Designing a minibinder against a bacterial ASCH domain-containing protein

The target is a bacterial ASCH domain-containing protein: MKAISIRQPWAWLIVNGYKDIENRTWKTSYRGKLLIHASGKLDFNAQDMKEYRSIMASEAGIDIPEDLPLGGIVGMVDLVDCTMEPDDPEGWHEPGCYGFVLRNPVALPFRPMPGRLNLFEVEEADQ

The starting binder is: MIRRYRVASARIEGDEIVAELDGEEVRFPHEILPHLRRRRESRPSVAILREADGRRELLHVILR

The two are predicted to dock like this:
């Protein structure tokens, strides 16, 4: 199954249904199930993360956990479109990027693993 | 630094956007205008920016 590596807190927002556009400078023809890998680093330093969590709680009613998982699979979505002009009422799309349009988010139990560039294959666990 | 700006209105003055933050006028480069303008329906939109070293980066907007 294909996966994409995303920094926190964006991975958390995606798998919990708050963020439905991921921005990339590259395009893909892949459509279907996409695992969300939380990369090994936050996109914010500690002070900025505290400020962002406070703003999201007060302005959007979104309670982002203080201890976000890093370096593993955190959920799954459907990748349904890749376009420069996605429908983006909440301003998640960066103009000039390909917008990866995500649907049907599901949070999954954390599965530690290293991330890779672009879309990468994740082996299914032996049953 | 993560900052929020409540955008009650936005107008163009030359190459800048003028908006209000907590009763003060704040000026933005015009390239963020499309996000601010389209957010003026029932409640002010909130623009979330990362600010460092005199630079401002729009992260996203909260519709209200």
């Amino acid at each position: 199954m294909k996966a994409i590596s995303i920094r926190q807190p964006w991975a958390w927002l995606i798998v919990n249904g708050y963020k439905d556009i991921e921005n990339r400078t590259w395009k893909t023809s892949y459509r279907g199930k996409l695992l969300i890998h939380a990369s090994g680093k936050l996109d914010f330093n500690a002070q900025d993360m505290k400020e962002y969590r406070s703003i999201m709680a007060s302005e959007a009613g979104i309670d982002i956990p203080e201890d976000l998982p890093l370096g593993g699979i955190v959920g799954m979505v459907d990748l349904v479109d890749c376009t420069m002009e996605p429908d983006d009422p909440e301003g998640w799309h960066e103009p000039g990027c390909y917008g990866f349009v995500l649907r049907n988010p599901v949070a999954l139990p954390f599965r530690p693993m290293p991330g890779r560039l672009n879309l990468f294959e994740v082996e299914e666990a032996d049953q | 630094m993560i900052r929020r700006y409540r955008v009650a209105s936005a107008r163009i003055e030359g190459d800048e956007i003028v908006a209000e933050l907590d009763g003060e006028e704040v000026r933005f480069p015009h390239e963020i205008l499309p996000h601010l303008r389209r957010r003026r329906e029932s409640r002010p939109s909130v623009a979330i920016l990362r600010e460092a070293d005199g630079r401002r980066e729009l992260l996203h907007v909260i519709l209200r």

All structures and binding effects here come from computation rather than measurement.

1. What happens when the binder's isoleucine 32 changes to tyrosine and leucine 63 to arginine? The design ranks better than the start and becomes the reference, the design to build on and compare against. Tyr32 rests on the target's Pro95, where isoleucine had no steady contact, and aromatic rings generally pair well with proline. Arg63 trades leucine's packing on target Glu90 for a hydrogen bond to the Pro89 backbone. Either substitution could explain the gain.

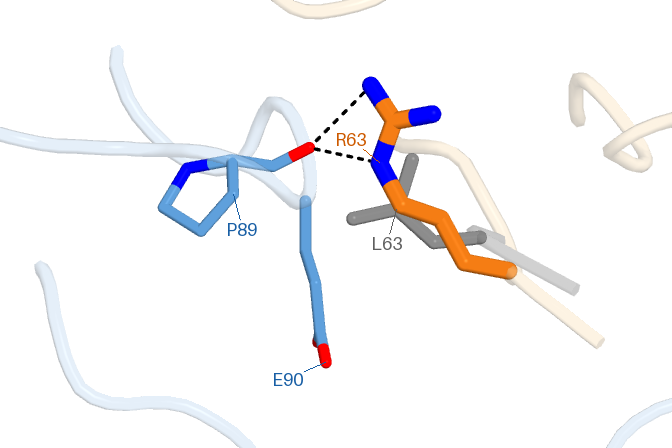
Leucine 63 to arginine, with the old side chain in gray, the new one in orange, and target Pro89 and Glu90 in blue. Throughout, dashed lines are the polar contacts of just the one model drawn; the text follows the consensus of the predictions, so the two can differ.

2. How do isoleucine 2 to arginine and isoleucine 62 to lysine fare? Predicted affinity falls sharply, and the binder has no reliable placement. In the reference, Ile2 sits against target Phe44, Asp48, Glu51 and Tyr52, and Ile62 against Glu59 and Ala60. Despite the nearby acids, at least one site probably needs hydrophobic packing more than positive charge.

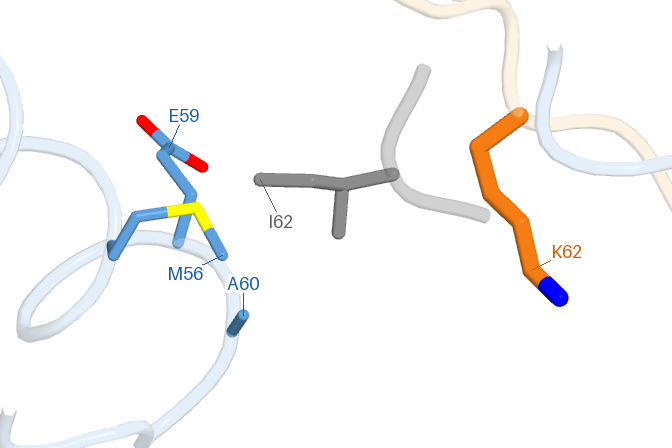
Isoleucine 62 to lysine, overlaid on the reference pose beside target Met56, Glu59 and Ala60.

3. What about arginine 4 to alanine, isoleucine 48 to valine and valine 61 to methionine? This variant outperforms the reference in silico and replaces it. Ala4 keeps its contact with target Ile55 while giving up a salt bridge to Glu59 and a hydrogen bond to Ser58. Val48 still meets target Tyr52. Met61 retains a backbone hydrogen bond with target Glu90 and also reaches Gly91. Smaller side chains may help the binder's sheet settle against the target helix, though the three effects cannot be separated.

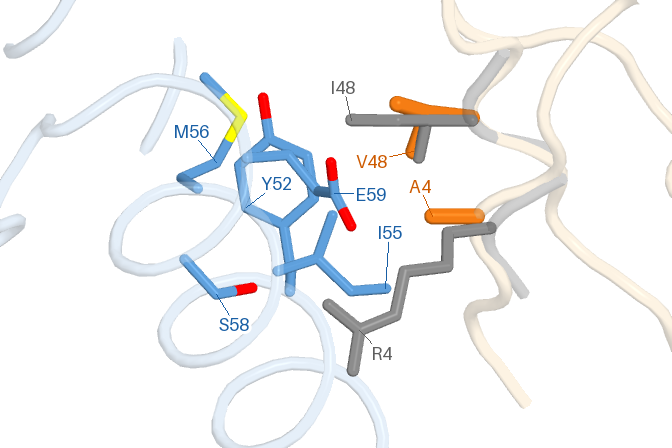
Arginine 4 to alanine and isoleucine 48 to valine, facing target Tyr52, Ile55, Ser58 and Glu59.

4. What comes of isoleucine 17 to valine, leucine 36 to phenylalanine, serine 42 to aspartate and histidine 60 to asparagine? The result is superior by the score, and all four substitutions enter the reference. Only position 60 steadily touches the target. Asn60 preserves histidine's hydrogen bond to target Tyr52 and its packing on Trp92, but leaves Met56. Binder Val48 now reaches target Ile55, and binder Leu59 reaches Tyr52, so the smaller polar residue may let its neighbors fit more closely.

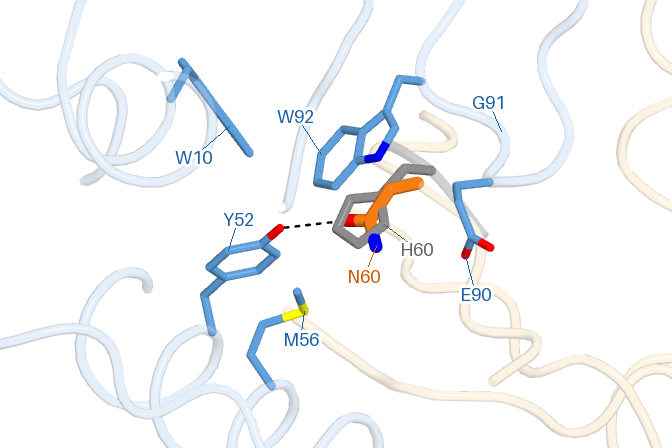
Histidine 60 to asparagine among target Trp10, Tyr52, Met56 and Trp92.

5. Where do alanine 4 to valine, glutamate 31 to phenylalanine and leucine 59 to asparagine lead? The variant ranks far worse. Val4 adds contact with target Glu59, and Phe31 stays on Pro95 as glutamate did. Asn59, however, only grazes the target's Phe44 and Tyr52, which leucine packed against. A polar amide seems a poor match for these rings, although the other substitutions may also cost something.

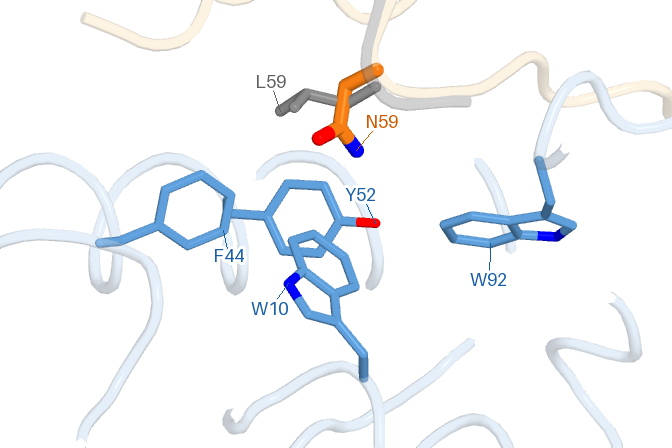
Leucine 59 to asparagine near target Trp10, Phe44, Tyr52 and Trp92.

6. What is the effect of valine 46 to leucine with arginine 63 to leucine? Predicted affinity is about level, and the reference stays. Leu46 lies against target Glu59 just as valine did. Leu63 replaces the hydrogen bond to the target's Pro89 backbone with packing on that residue, which may be an even exchange.

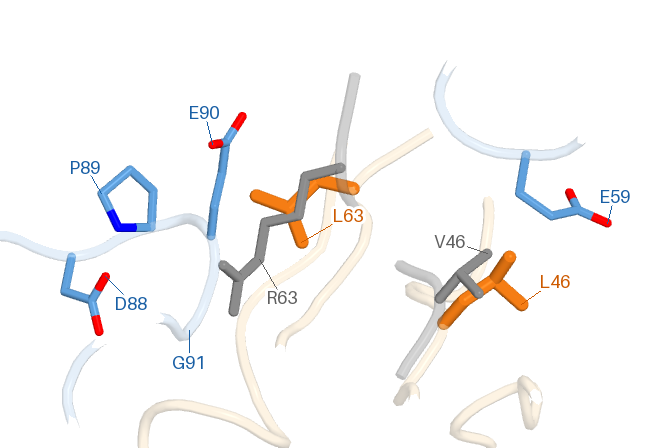
Arginine 63 to leucine and valine 46 to leucine, with target Glu59, Pro89 and Glu90.

7. How does the binder respond to arginine 50 to glutamine, leucine 58 to glycine and asparagine 60 to valine? It underperforms badly in silico, with no dependable model of the complex. Glutamine lacks the charge behind Arg50's salt bridge to target Asp43, and valine cannot make Asn60's hydrogen bond to target Tyr52. Leu58 hardly meets the target, but glycine there could loosen the strand.

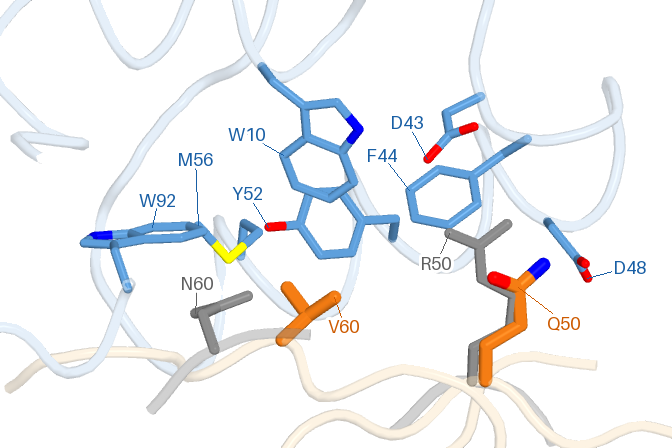
Asparagine 60 to valine and arginine 50 to glutamine, with target Asp43, Phe44, Tyr52 and Trp92.

8. What if histidine 35 goes to glycine and asparagine 60 to histidine? The design ranks worse. His35 packed on target Gly91 and Pro95 and hydrogen-bonded to the His93 backbone, whereas glycine merely brushes Pro89. His60 keeps the bond to target Tyr52 and regains Met56, but the packing that binder Val48 and Leu59 gained in trial 4 disappears. Both substitutions may contribute.

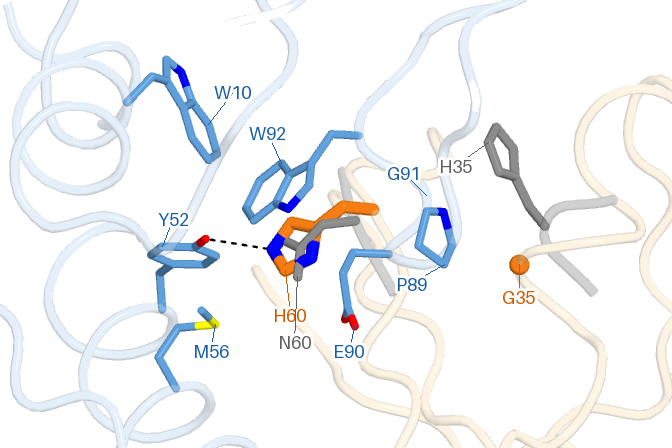
Asparagine 60 to histidine and histidine 35 to glycine, with target Tyr52, Met56, Pro89 and Trp92.

9. How do alanine 4 to glycine and leucine 59 to glutamate compare with the reference? The pair is far inferior by the score, and its binding mode is uncertain. Glycine removes the methyl group that touched target Ile55. Glutamate would bring a charge against target Phe44 and Tyr52, where shedding its water is likely to be costly.

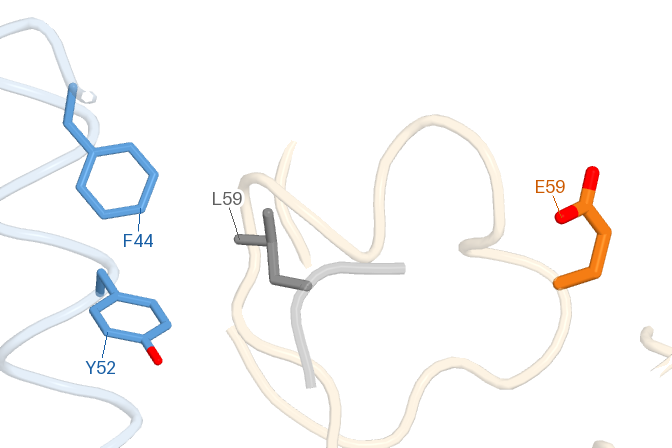
Leucine 59 to glutamate, overlaid on the reference pose beside target Phe44 and Tyr52.

10. What follows from alanine 4 to leucine and glutamate 31 to valine? Predicted affinity falls steeply. Leu4 touches target Glu59 as well as Ile55, binder Val46 loses its own contact with Glu59, and Val31 remains on target Pro95. These small shifts do not explain so large a drop. As in trial 5, either bulk at position 4 or the loss of Glu31 could matter.

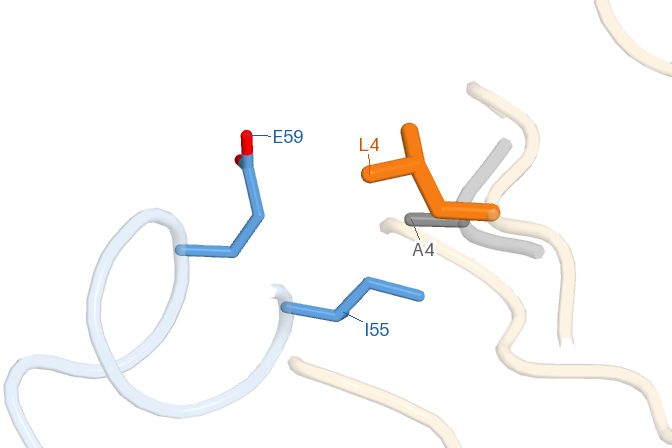
Alanine 4 to leucine beside target Ile55 and Glu59.

11. What do arginine 3 to valine and asparagine 60 to aspartate do? Together they rank far worse. Position 3 only skims target Ile55 before and after. Asp60 still contacts target Trp92 but loses the hydrogen bond to Tyr52. Aspartate is about the size of asparagine, so its charge or its lack of a hydrogen-bond donor is the likelier problem.

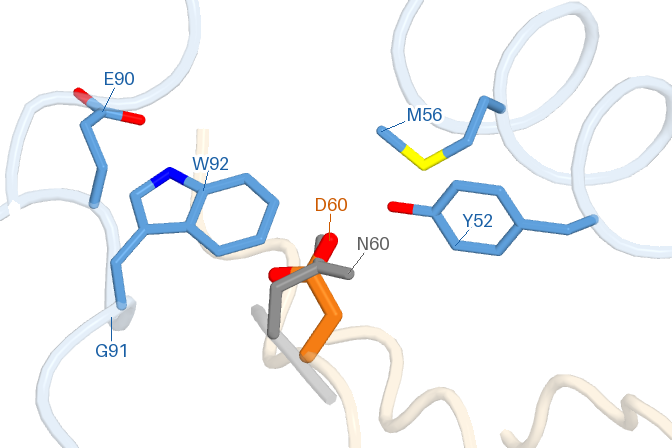
Asparagine 60 to aspartate near target Tyr52, Glu90 and Trp92.

12. How does asparagine 60 to phenylalanine fare alongside isoleucine 62 to valine? The variant underperforms by a wide margin in silico. Phe60 packs against target Met56 and Trp92 but has no polar group to offer Tyr52. The shorter Val62 keeps target Glu59 and Ala60 while losing Met56. The added ring apparently cannot make up for these losses.

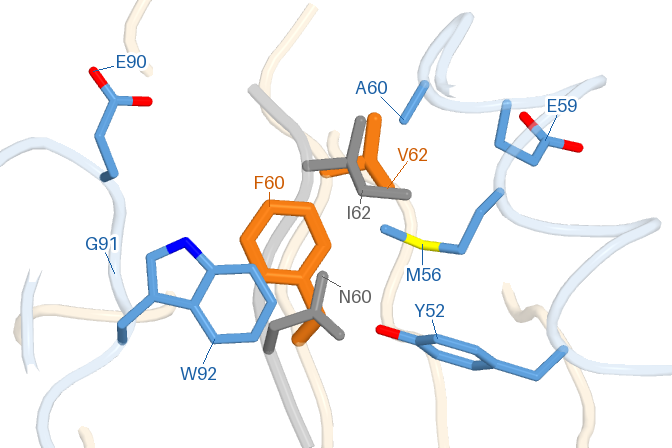
Asparagine 60 to phenylalanine and isoleucine 62 to valine, with target Tyr52, Met56, Ala60 and Trp92.

13. What happens with methionine 1 to tryptophan, arginine 6 to tyrosine, tyrosine 32 to lysine and leucine 59 to tryptophan? The design is greatly inferior by the score and cannot be placed with confidence. It gives up Arg6, which formed a salt bridge with target Glu59, and Tyr32, which engaged target Glu94 and Pro95. Tryptophan may also overfill Leu59's site. Met1 bonded to target Asp48 through its backbone, so its side chain may matter less.

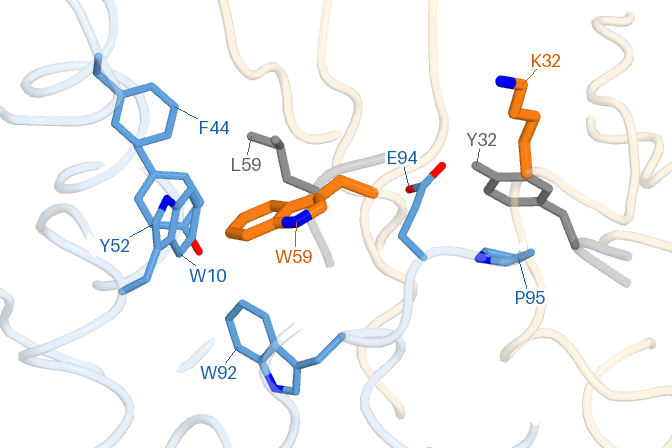
Leucine 59 to tryptophan and tyrosine 32 to lysine, overlaid on the reference pose with target Phe44, Tyr52, Glu94 and Pro95.

14. What about arginine 3 to valine, leucine 59 to tyrosine and methionine 61 to threonine? Predicted affinity falls a long way. Position 3 remains peripheral. Tyr59 keeps target Phe44 but swaps Tyr52 for Trp10, while Thr61 loses methionine's packing and moves its backbone hydrogen bond from target Glu90 to Gly91. Binder Arg50 also lets go of target Asp43, suggesting that the disturbance spreads across the interface.

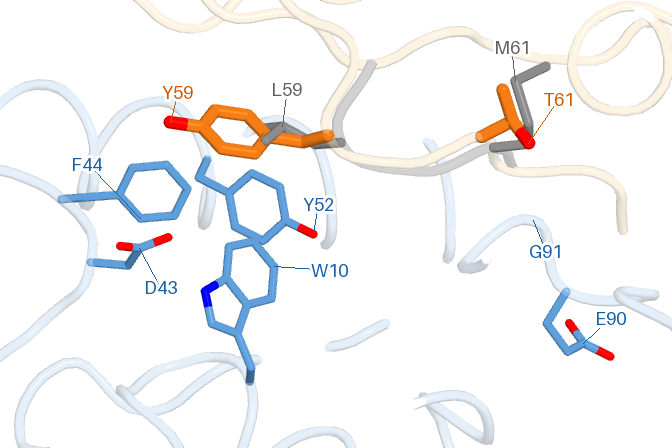
Leucine 59 to tyrosine and methionine 61 to threonine, with target Trp10, Phe44, Tyr52, Glu90 and Gly91.

15. Where do arginine 3 to glycine and arginine 64 to lysine leave the design? It ranks about the same, so neither is kept. Position 3 has little contact to lose. Lys64 still lies against target Glu59, with a salt bridge replacing arginine's hydrogen bond to that residue's backbone. Either long, positive side chain seems acceptable here.

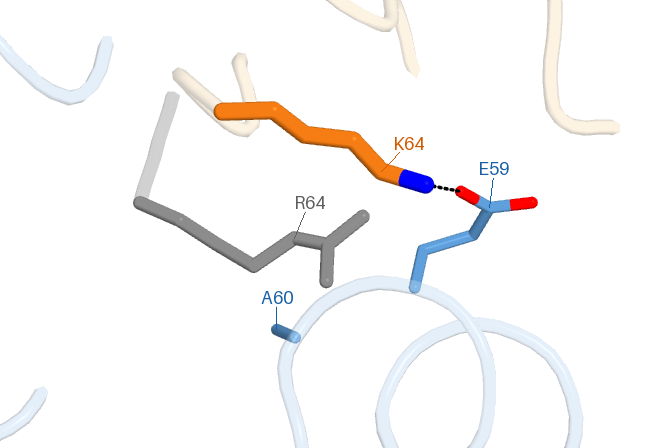
Arginine 64 to lysine beside target Glu59 and Ala60.

16. What results from asparagine 60 to phenylalanine with arginine 63 to serine? The variant ranks far worse, and no convincing complex emerges. Serine may be too short for Arg63's bond to the target's Pro89 backbone, but trial 6 lost that bond at little apparent cost. Suspicion therefore falls on Phe60, which cannot hydrogen-bond to target Tyr52.

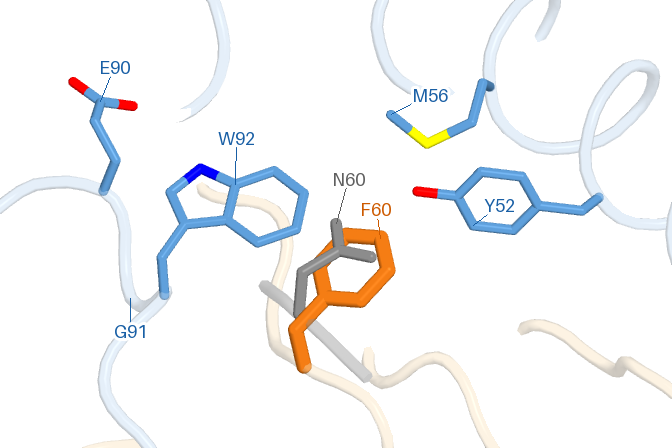
Asparagine 60 to phenylalanine near target Tyr52, Met56 and Trp92.

17. How do isoleucine 12 to valine, histidine 35 to glycine, asparagine 60 to phenylalanine and methionine 61 to phenylalanine perform? They underperform heavily in silico, leaving the binder's position unresolved. Ile12 had no stable target contact, but the other three all touched the target loop spanning Glu90 to Pro95. Removing two hydrogen-bonding side chains while adding two bulky rings plausibly spoils that fit.

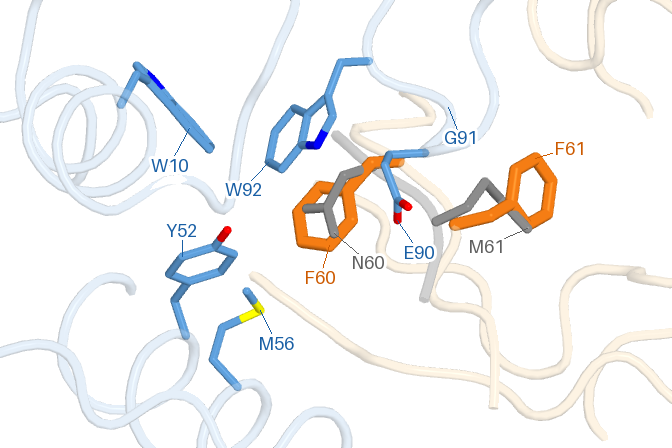
Asparagine 60 to phenylalanine and methionine 61 to phenylalanine, with target Tyr52, Glu90, Gly91 and Trp92.

18. What is the effect of tyrosine 32 to alanine and valine 48 to isoleucine? Predicted affinity falls sharply, with no trustworthy pose. Alanine can reproduce neither Tyr32's hydrogen bond to target Glu94 nor its ring packing on Pro95. Isoleucine adds bulk where Val48 met target Tyr52 and Ile55, but earlier references accommodated it, so the missing tyrosine may matter more.

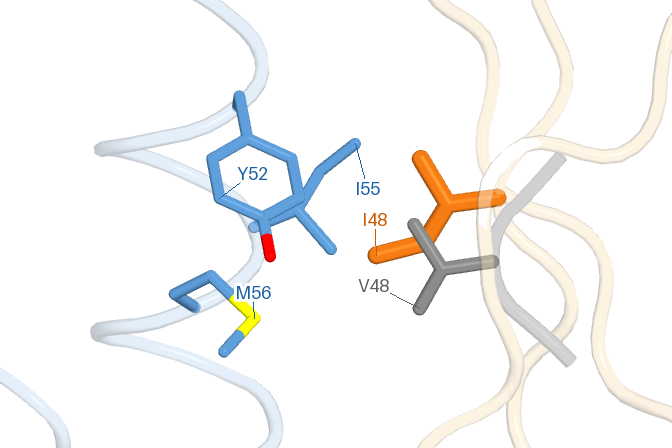
Valine 48 to isoleucine beside target Tyr52, Ile55 and Met56.

19. What comes of histidine 35 to glycine with methionine 61 to leucine? The design is inferior by the score. Gly35 again forfeits histidine's contacts with target Gly91, His93 and Pro95. Leu61 keeps the backbone bond and packing with target Glu90 but no longer reaches Gly91. Together with trial 8, this suggests that His35 helps hold the target loop.

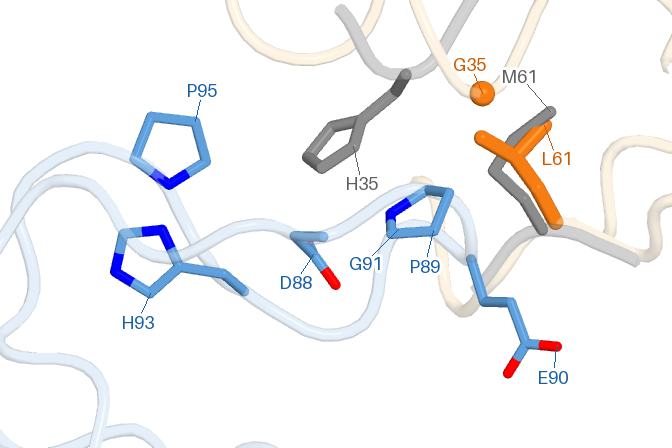
Methionine 61 to leucine and histidine 35 to glycine, with target Glu90, Gly91, His93 and Pro95.

The best design is the reference from trial 4, which carries the substitutions of trials 1, 3 and 4 and ranks far better than the start: MIRAYRVASARIEGDEVVAELDGEEVRFPHEYLPHFRRRREDRPSVAVLREADGRRELLNMIRR

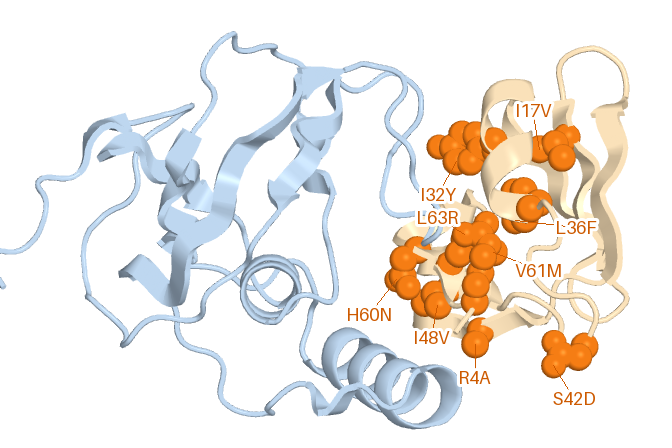
The final complex, with the target in pale blue, the binder in pale orange and side chains that differ from the start as orange spheres.

Its confidently modelled interface covers the target's helix from Asp48 to Ala60, the nearby Asp43 and Phe44, and the loop from Pro89 to Pro95. Every trial combines substitutions, so preferences at single positions are inferences.

Against the helix and Phe44, the predictions favor modestly sized aliphatic side chains on the binder: Ile2, Ala4, Val48, Leu59 and Ile62. At position 60 they favor a small, neutral, polar asparagine that bonds to target Tyr52 and rests on Trp92. Binder Tyr32, His35 and Met61 hold the target loop through packing and hydrogen bonds, while Arg6 and Arg50 pair with target Glu59 and Asp43. Binder positions 46, 63 and 64 appear more forgiving.

The predictions disfavor designs with positive charges at binder positions 2 and 62, polar or large aromatic residues at 59, or hydrophobic or acidic residues at 60. They also argue against removing the rings at 32 and 35, and against pairing a larger residue at 4 with a hydrophobic replacement for Glu31.